# Swaps in a minibinder against a DUF1330 domain-containing protein

Our target is a DUF1330 domain-containing protein from Alphaproteobacteria.

Target sequence: MPAYLISQGTVKDPERMQAYRAAVVPLIAKFEGRYIVRRGKVEVLEGQHDGRSVTIHEFPSIEAIHAFWESPEYASIKDLRLGAADLDLWAVEGV

Starting minibinder: SIEDLKEEYQIRAARAYVKAMKTDDPAAKRRFARESLQYLDKLKGDPLLKFYEKYIAELERVLQ

This is the structural model for those sequences.
């Protein structure tokens, strides 16, 4: 079953976030993730949303997301964004 | 924007790289490797390329 890594964030240091994105893109691809929404604008149809854009990566499974997230390579890359953005990330299993 | 376009090139290069590494057919492998390097060449001169040095070396080895 596919799974989705969903993120929202506020960039505080654009240059450092650019470095983070450059480093993480090939790692996501290595773990078979693909961008299906990239900083998409949220249109509220009912309820509330905080206005932050949304990024969604599709992975072949929830285990693939965990493998990416827990990889030693990601641990190093994650440090590049420390203090450069406030991110909320979660994983959701699809059907 | 110019930054969005550079990110798109990085995403496309990374996808082609993974296809090149996973493909056993020599002709397809070389085609994906060329595609990956073509996208990275669009970033020529950008400091971001330092994050791709290992990948570039692997891709060039495929094409030798």
């Amino acid at each position: 079953m596919p799974a989705y890594l969903i993120s929202q964030g506020t960039v505080k240091d654009p240059e450092r976030m650019q470095a983070y994105r450059a480093a993480v893109v090939p790692l996501i691809a290595k773990f078979e993730g693909r961008y299906i929404v990239r900083r998409g604008k949220v249109e509220v149809l009912e309820g509330q949303h905080d206005g932050r854009s949304v990024t969604i990566h599709e992975f072949p499974s929830i285990e693939a997301i965990h493998a990416f997230w827990e990889s030693p390579e990601y641990a190093s890359i994650k440090d590049l964004r420390l203090g450069a953005a406030d991110l909320d990330l979660w994983a959701v299993e699809g059907v | 924007s110019i930054e969005d376009l550079k990110e798109e090139y990085q995403i496309r290069a990374a996808r082609a790289y993974v296809k090149a590494m996973k493909t056993d057919d020599p002709a397809a492998k070389r085609r994906f490797a060329r595609e990956s390097l073509q996208y990275l060449d669009k970033l020529k001169g950008d400091p971001l390329l330092k994050f791709y040095e290992k990948y570039i070396a692997e891709l060039e080895r495929v094409l030798q």

Every structure and binding outcome we discuss is a computational estimate, and none has been measured.

## The contact faces of helices 1 and 3

We begin with R15L, in the binder's first helix, and predicted binding is essentially unchanged. Arg15 only grazes the target's Arg34, and leucine finds no lasting partner. The binder's Asp4 also loses a backbone hydrogen bond to the target's Arg38, at no evident cost. The starting design remains our parent, meaning the best design so far, on which each swap is made.

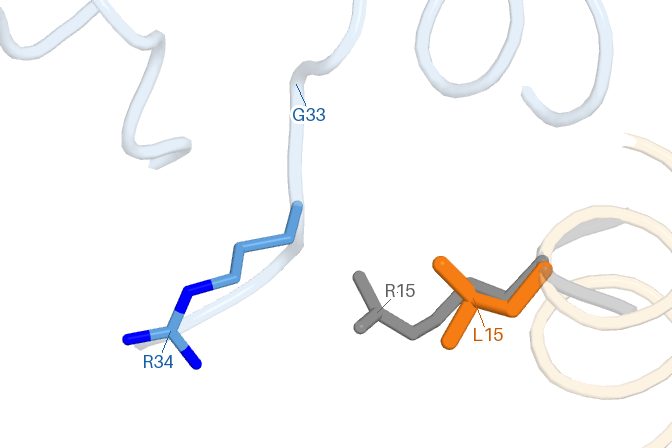
R15L beside target Gly33 and Arg34, with the old side chain in gray, the new one in orange and target residues in blue. Only one of the repeated predictions is pictured each time, with dashes for its possible hydrogen bonds; some don't hold up in repeat predictions, and the text doesn't count them.

Next door we try A14V, and the modelled interface deteriorates. Ala14 rests against the target's Val25 and Pro26. Valine touches Pro26 and Ala29 instead, while the binder's Val18 loses Ala29 and its Phe51 shifts from target Ala19 to Ala23. The branched side chain seems to nudge the binder out of place, so we keep alanine.

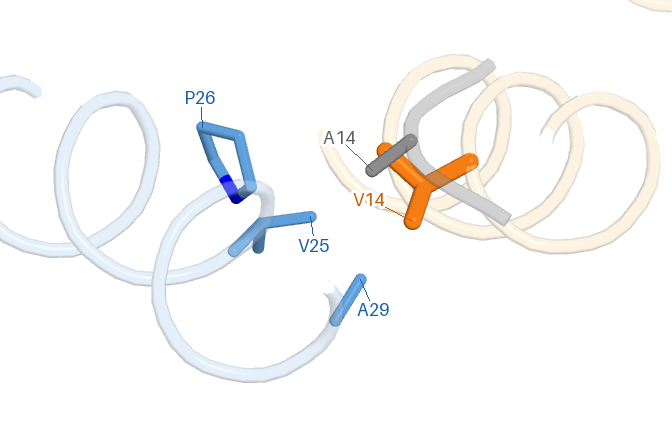
A14V with target Val25, Pro26 and Ala29.

Over on helix 3, Y55P is predicted to be damaging. The ring of Tyr55 lies against the target's Pro26, a common pairing for aromatic side chains, and the new proline has no steady contact. Proline also lacks the amide hydrogen that a helix uses, so both lost packing and a disturbed backbone may contribute. Tyrosine stays.

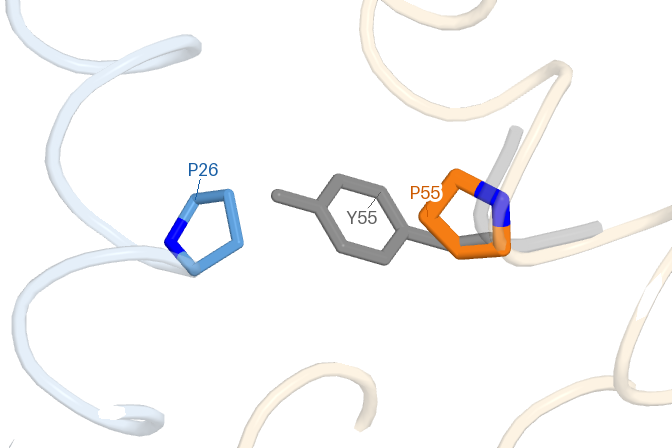
Y55P with target Pro26.

Back on helix 1, the trial of E7I reduces predicted binding. Glu7 lies along the target's Arg38 and forms salt bridges with both Arg38 and Arg39. Isoleucine preserves the packing but has no charge to offer this basic loop. The binder's Asp4 picks up a salt bridge to Arg38, apparently too little to compensate, and we drop the swap.

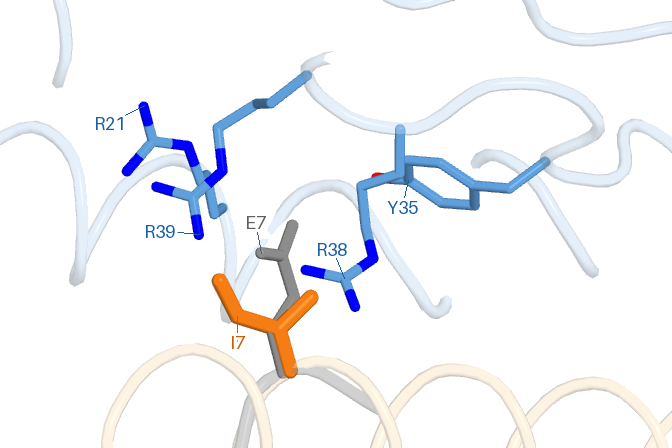
E7I with target Arg21, Tyr35, Arg38 and Arg39.

Now take A14G. The modelled interface deteriorates sharply, and the binder can no longer be placed on the target with confidence, so we have no new contacts to inspect. Glycine removes the methyl group that meets the target's Val25 and Pro26, and it also tends to loosen helices. Either effect could matter, and the parent stands.

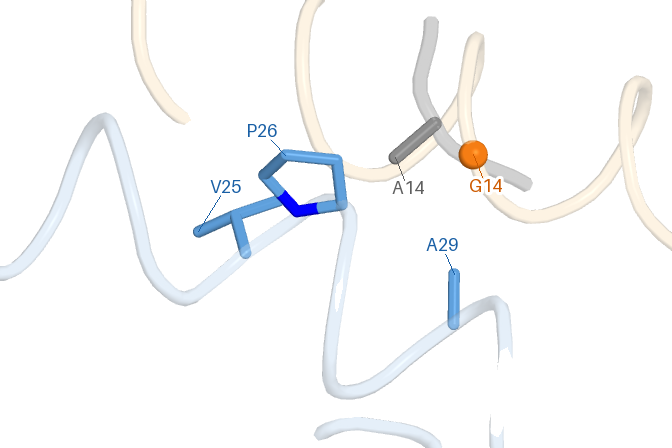
A14G with target Val25, Pro26 and Ala29.

What about E7D? Predicted binding is reduced, even though the charge is the same. Aspartate, shorter by a methylene, still pairs with the target's Arg39 but no longer engages Arg38. Elsewhere, the binder's Asp4 loses its backbone hydrogen bond to Arg38, its Gln10 leaves target Ala22, and its Lys22 loses a salt bridge to target Glu32. Reach appears to count alongside charge, so we retain glutamate.

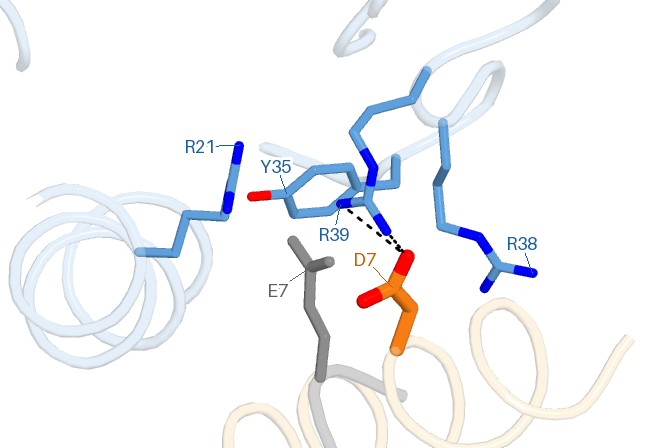
E7D with target Arg21, Tyr35, Arg38 and Arg39.

## Along helix 1

With V18W, the modelled interface improves. Val18 touches only the target's Ala29. Tryptophan keeps that contact, extends to the target's Lys30 and makes a hydrogen bond to the backbone of its Pro26. An indole offers a broad nonpolar face together with an NH donor, which plausibly suits this stretch of target helix. The design carrying Trp18 becomes the parent.

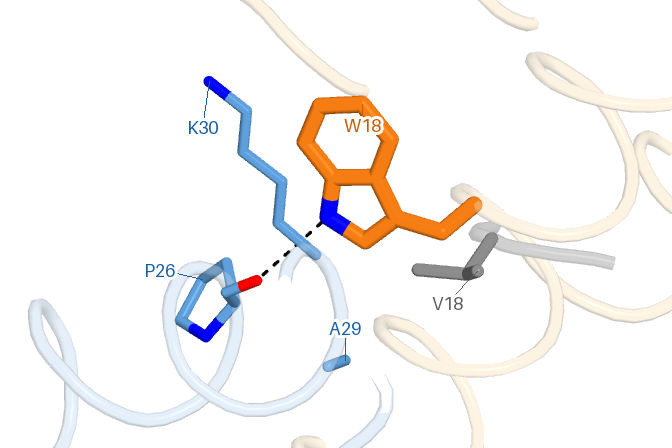
V18W with target Pro26, Ala29 and Lys30.

On this new parent, E7R is predicted to be damaging. The salt bridges to the target's Arg38 and Arg39 disappear, and the new arginine instead forms a hydrogen bond with target Gln18 and leans on target Arg21. Those contacts presumably cannot repay the cost of putting a positive charge beside a basic loop. Glu7 is kept.

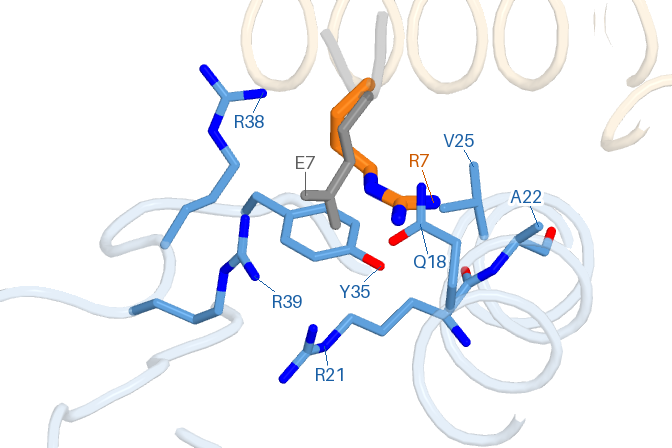
E7R with nearby target residues, including Gln18, Arg21, Arg38 and Arg39.

Our next trial, A14Y, greatly reduces predicted binding. Where alanine fits against the target's Val25 and Pro26, tyrosine yields no reliable arrangement of the complex. The likely reason is crowding, since a site that seems tight for valine would hardly accept an aromatic ring. We discard the swap.

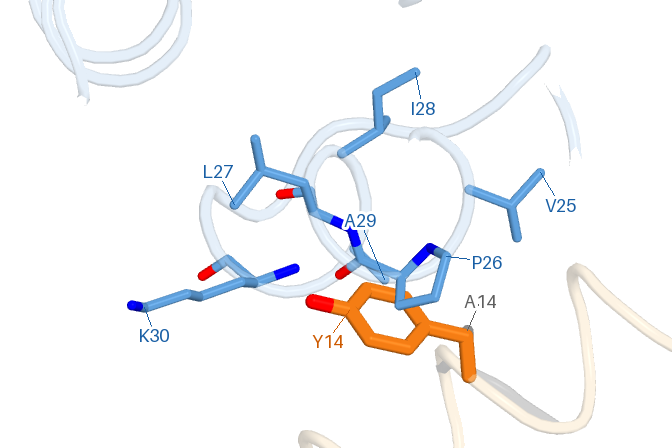
A14Y laid onto the parent's pose, with target residues Val25 through Lys30.

Then comes A14D, which is predicted to be severely damaging. Again, no trustworthy binding pose emerges. Aspartate would bring a charge against the target's nonpolar Val25 and Pro26, where shedding water should be costly. Alanine stays, having outperformed smaller, larger and charged replacements.

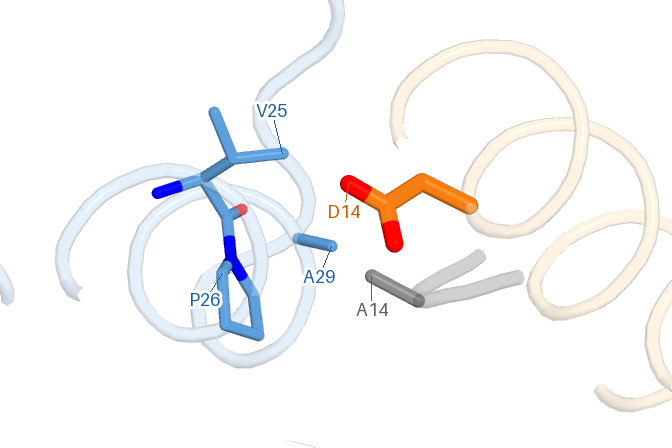
A14D with target Val25, Pro26 and Ala29.

Moving to E8D, we find a swap that is predicted to be tolerated. Glu8 forms a salt bridge with the target's Arg38, whereas aspartate only just reaches that residue. Recall that the same shortening has a cost at position 7: neighbouring salt bridges need not be equally valuable. With no clear gain, the parent keeps Glu8.

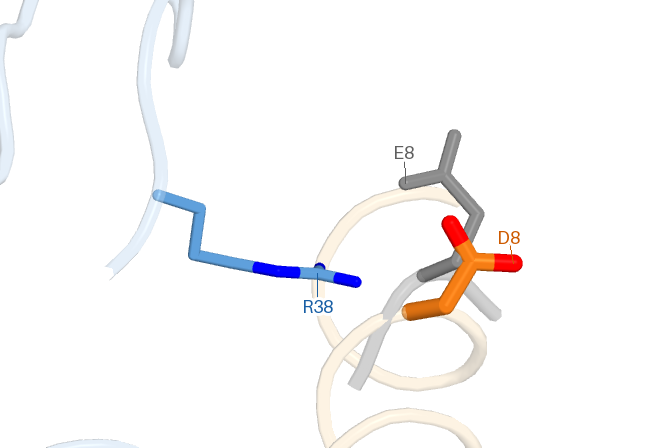
E8D with target Arg38.

When we make W18L, the modelled interface deteriorates markedly. Leucine still sits against the target's Ala29 and Lys30, but the hydrogen bond to the Pro26 backbone is gone. This suggests that simply reaching those residues is insufficient. The indole's donor, its broad flat shape or both may matter, and this swap removes them together. Trp18 remains.

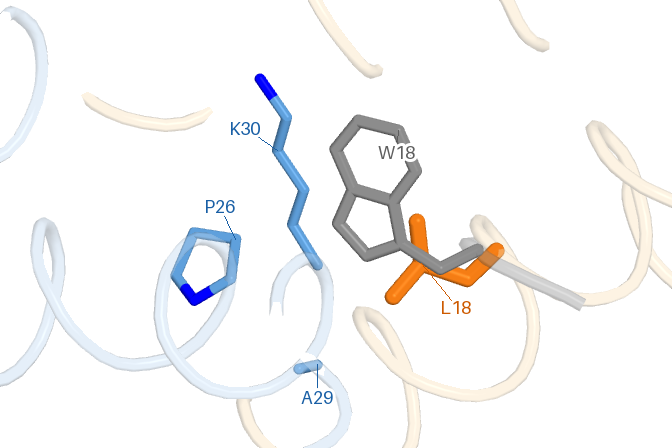
W18L with target Pro26, Ala29 and Lys30.

## The helix 3 edge and positions outside the interface

In helix 3, L48K is predicted to be advantageous. Leu48 contacts the target's Gln18, and lysine reaches both Gln18 and Ala22. Meanwhile the binder's Phe51 trades target Ala22 for Ala23. Notice that no salt bridge appears. The benefit may come from lysine's long, flexible hydrocarbon stem lying along the target helix, or from the adjustment nearby. Lys48 joins Trp18 in the parent.

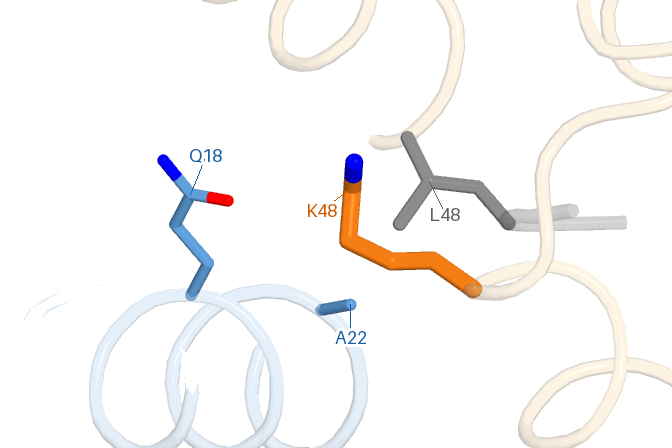
L48K with target Gln18 and Ala22.

At the start of helix 1, I2E leaves predicted binding about where it is. Neither isoleucine nor glutamate keeps in touch with the target, which probably explains why such different chemistry matters so little. We do not carry it forward.

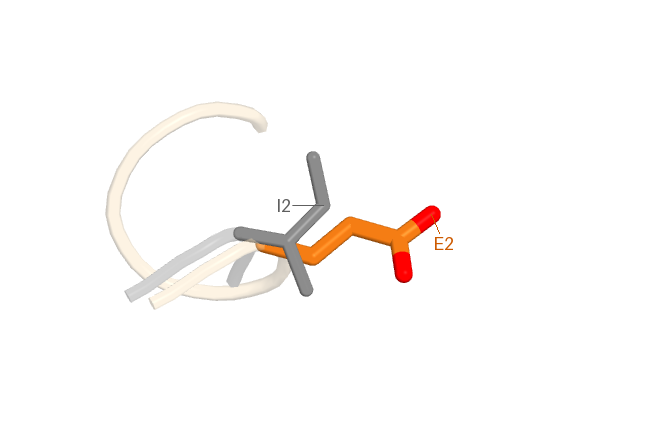
I2E, with no target residue close enough to be drawn.

In helix 2 we try Q38E, and the modelled interface holds steady. The binder's Gln38 has no persistent partner on the target, and the added negative charge finds none either. The parent stays as it is.

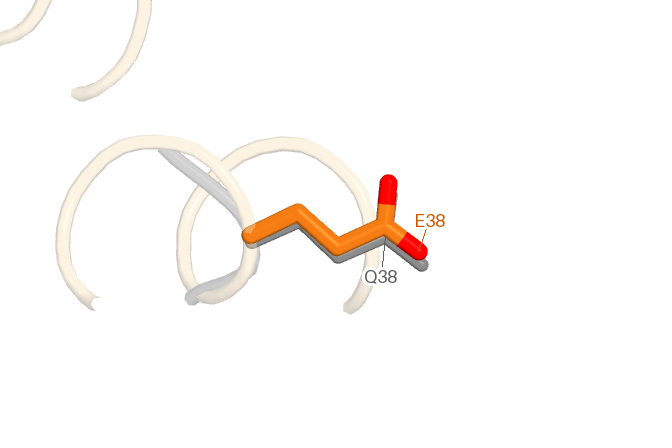
Q38E, with no target residue near enough to appear.

## Facing the target's Ala22 and Pro26

Returning to helix 3 for Y55W, we see predicted binding greatly reduced. Tryptophan meets the target's Pro26 just as tyrosine does, so we must look further afield. The binder's Ala14 loses target Val25 and Pro26, and its Trp18 loses the hydrogen bond to the Pro26 backbone.

Other contacts do form: binder Gln10 hydrogen-bonds to the backbone of target Ala22, binder Phe51 touches that same alanine, and binder Lys22 rests against target Glu32. Still, the larger ring seems to displace helix 1 from more valuable contacts, and we keep Tyr55.

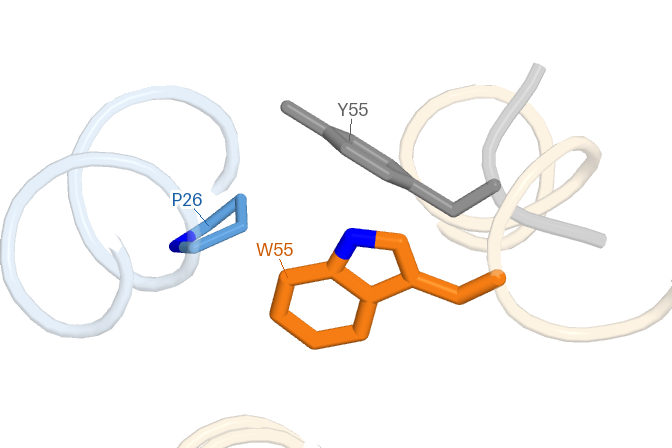
Y55W with target Pro26.

On helix 1, Q10M improves predicted binding. Both glutamine and methionine lie against the target's Ala22, so the contacts alone do not explain the gain. One reasonable inference is that a nonpolar side chain suits alanine's methyl group better than a polar amide does. Met10 enters the parent.

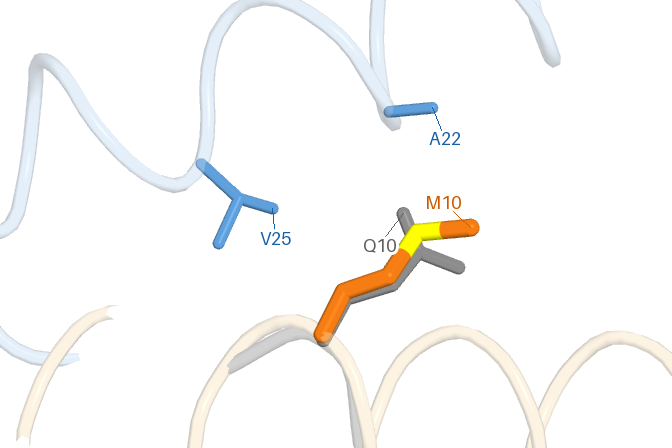
Q10M with target Ala22 and Val25.

## The interface as a whole

The best design overall carries V18W, L48K and Q10M. Its modelled interface is greatly improved over that of the starting design and is predicted with confidence.

Final minibinder: SIEDLKEEYMIRAARAYWKAMKTDDPAAKRRFARESLQYLDKLKGDPKLKFYEKYIAELERVLQ

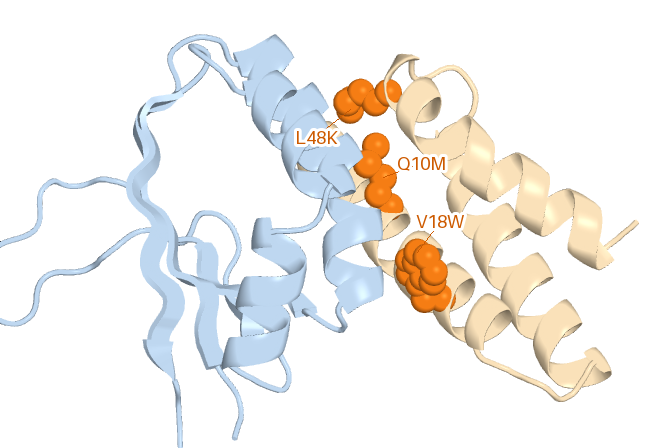
The whole final complex, with the target in pale blue, the binder in pale orange and the side chains that differ from the start as orange spheres.

So what does this target want? The predictions favor a close, largely nonpolar fit along its helical surface from Gln18 to Lys30. On the binder's first helix, that means methionine at position 10, a small alanine at 14, and tryptophan at 18, where it both packs and makes a hydrogen bond. On helix 3, they favor lysine over leucine at 48, and tyrosine at 55. The binder's Ile11, Phe51 and Tyr52 also pack against the target, with Tyr52 hydrogen-bonding to the backbone of target Ala22, although no trial tests them.

Beside the target's Arg38 and Arg39, the predictions favor an acidic patch, particularly glutamate at binder position 7. In the final model Glu7 bridges only to Arg39, as does binder Asp4, while binder Glu8 pairs with Arg38, so we should treat the exact pairings cautiously.

The swaps tried at binder positions 2, 8, 15 and 38 make little predicted difference. What the predictions discourage is shortening Glu7 or removing or reversing its charge, making Ala14 smaller, larger or charged, trading Trp18 for an aliphatic side chain, and putting proline or tryptophan at 55. Above all, they favor added contact that leaves Ala14 and Trp18 seated around the target's Pro26.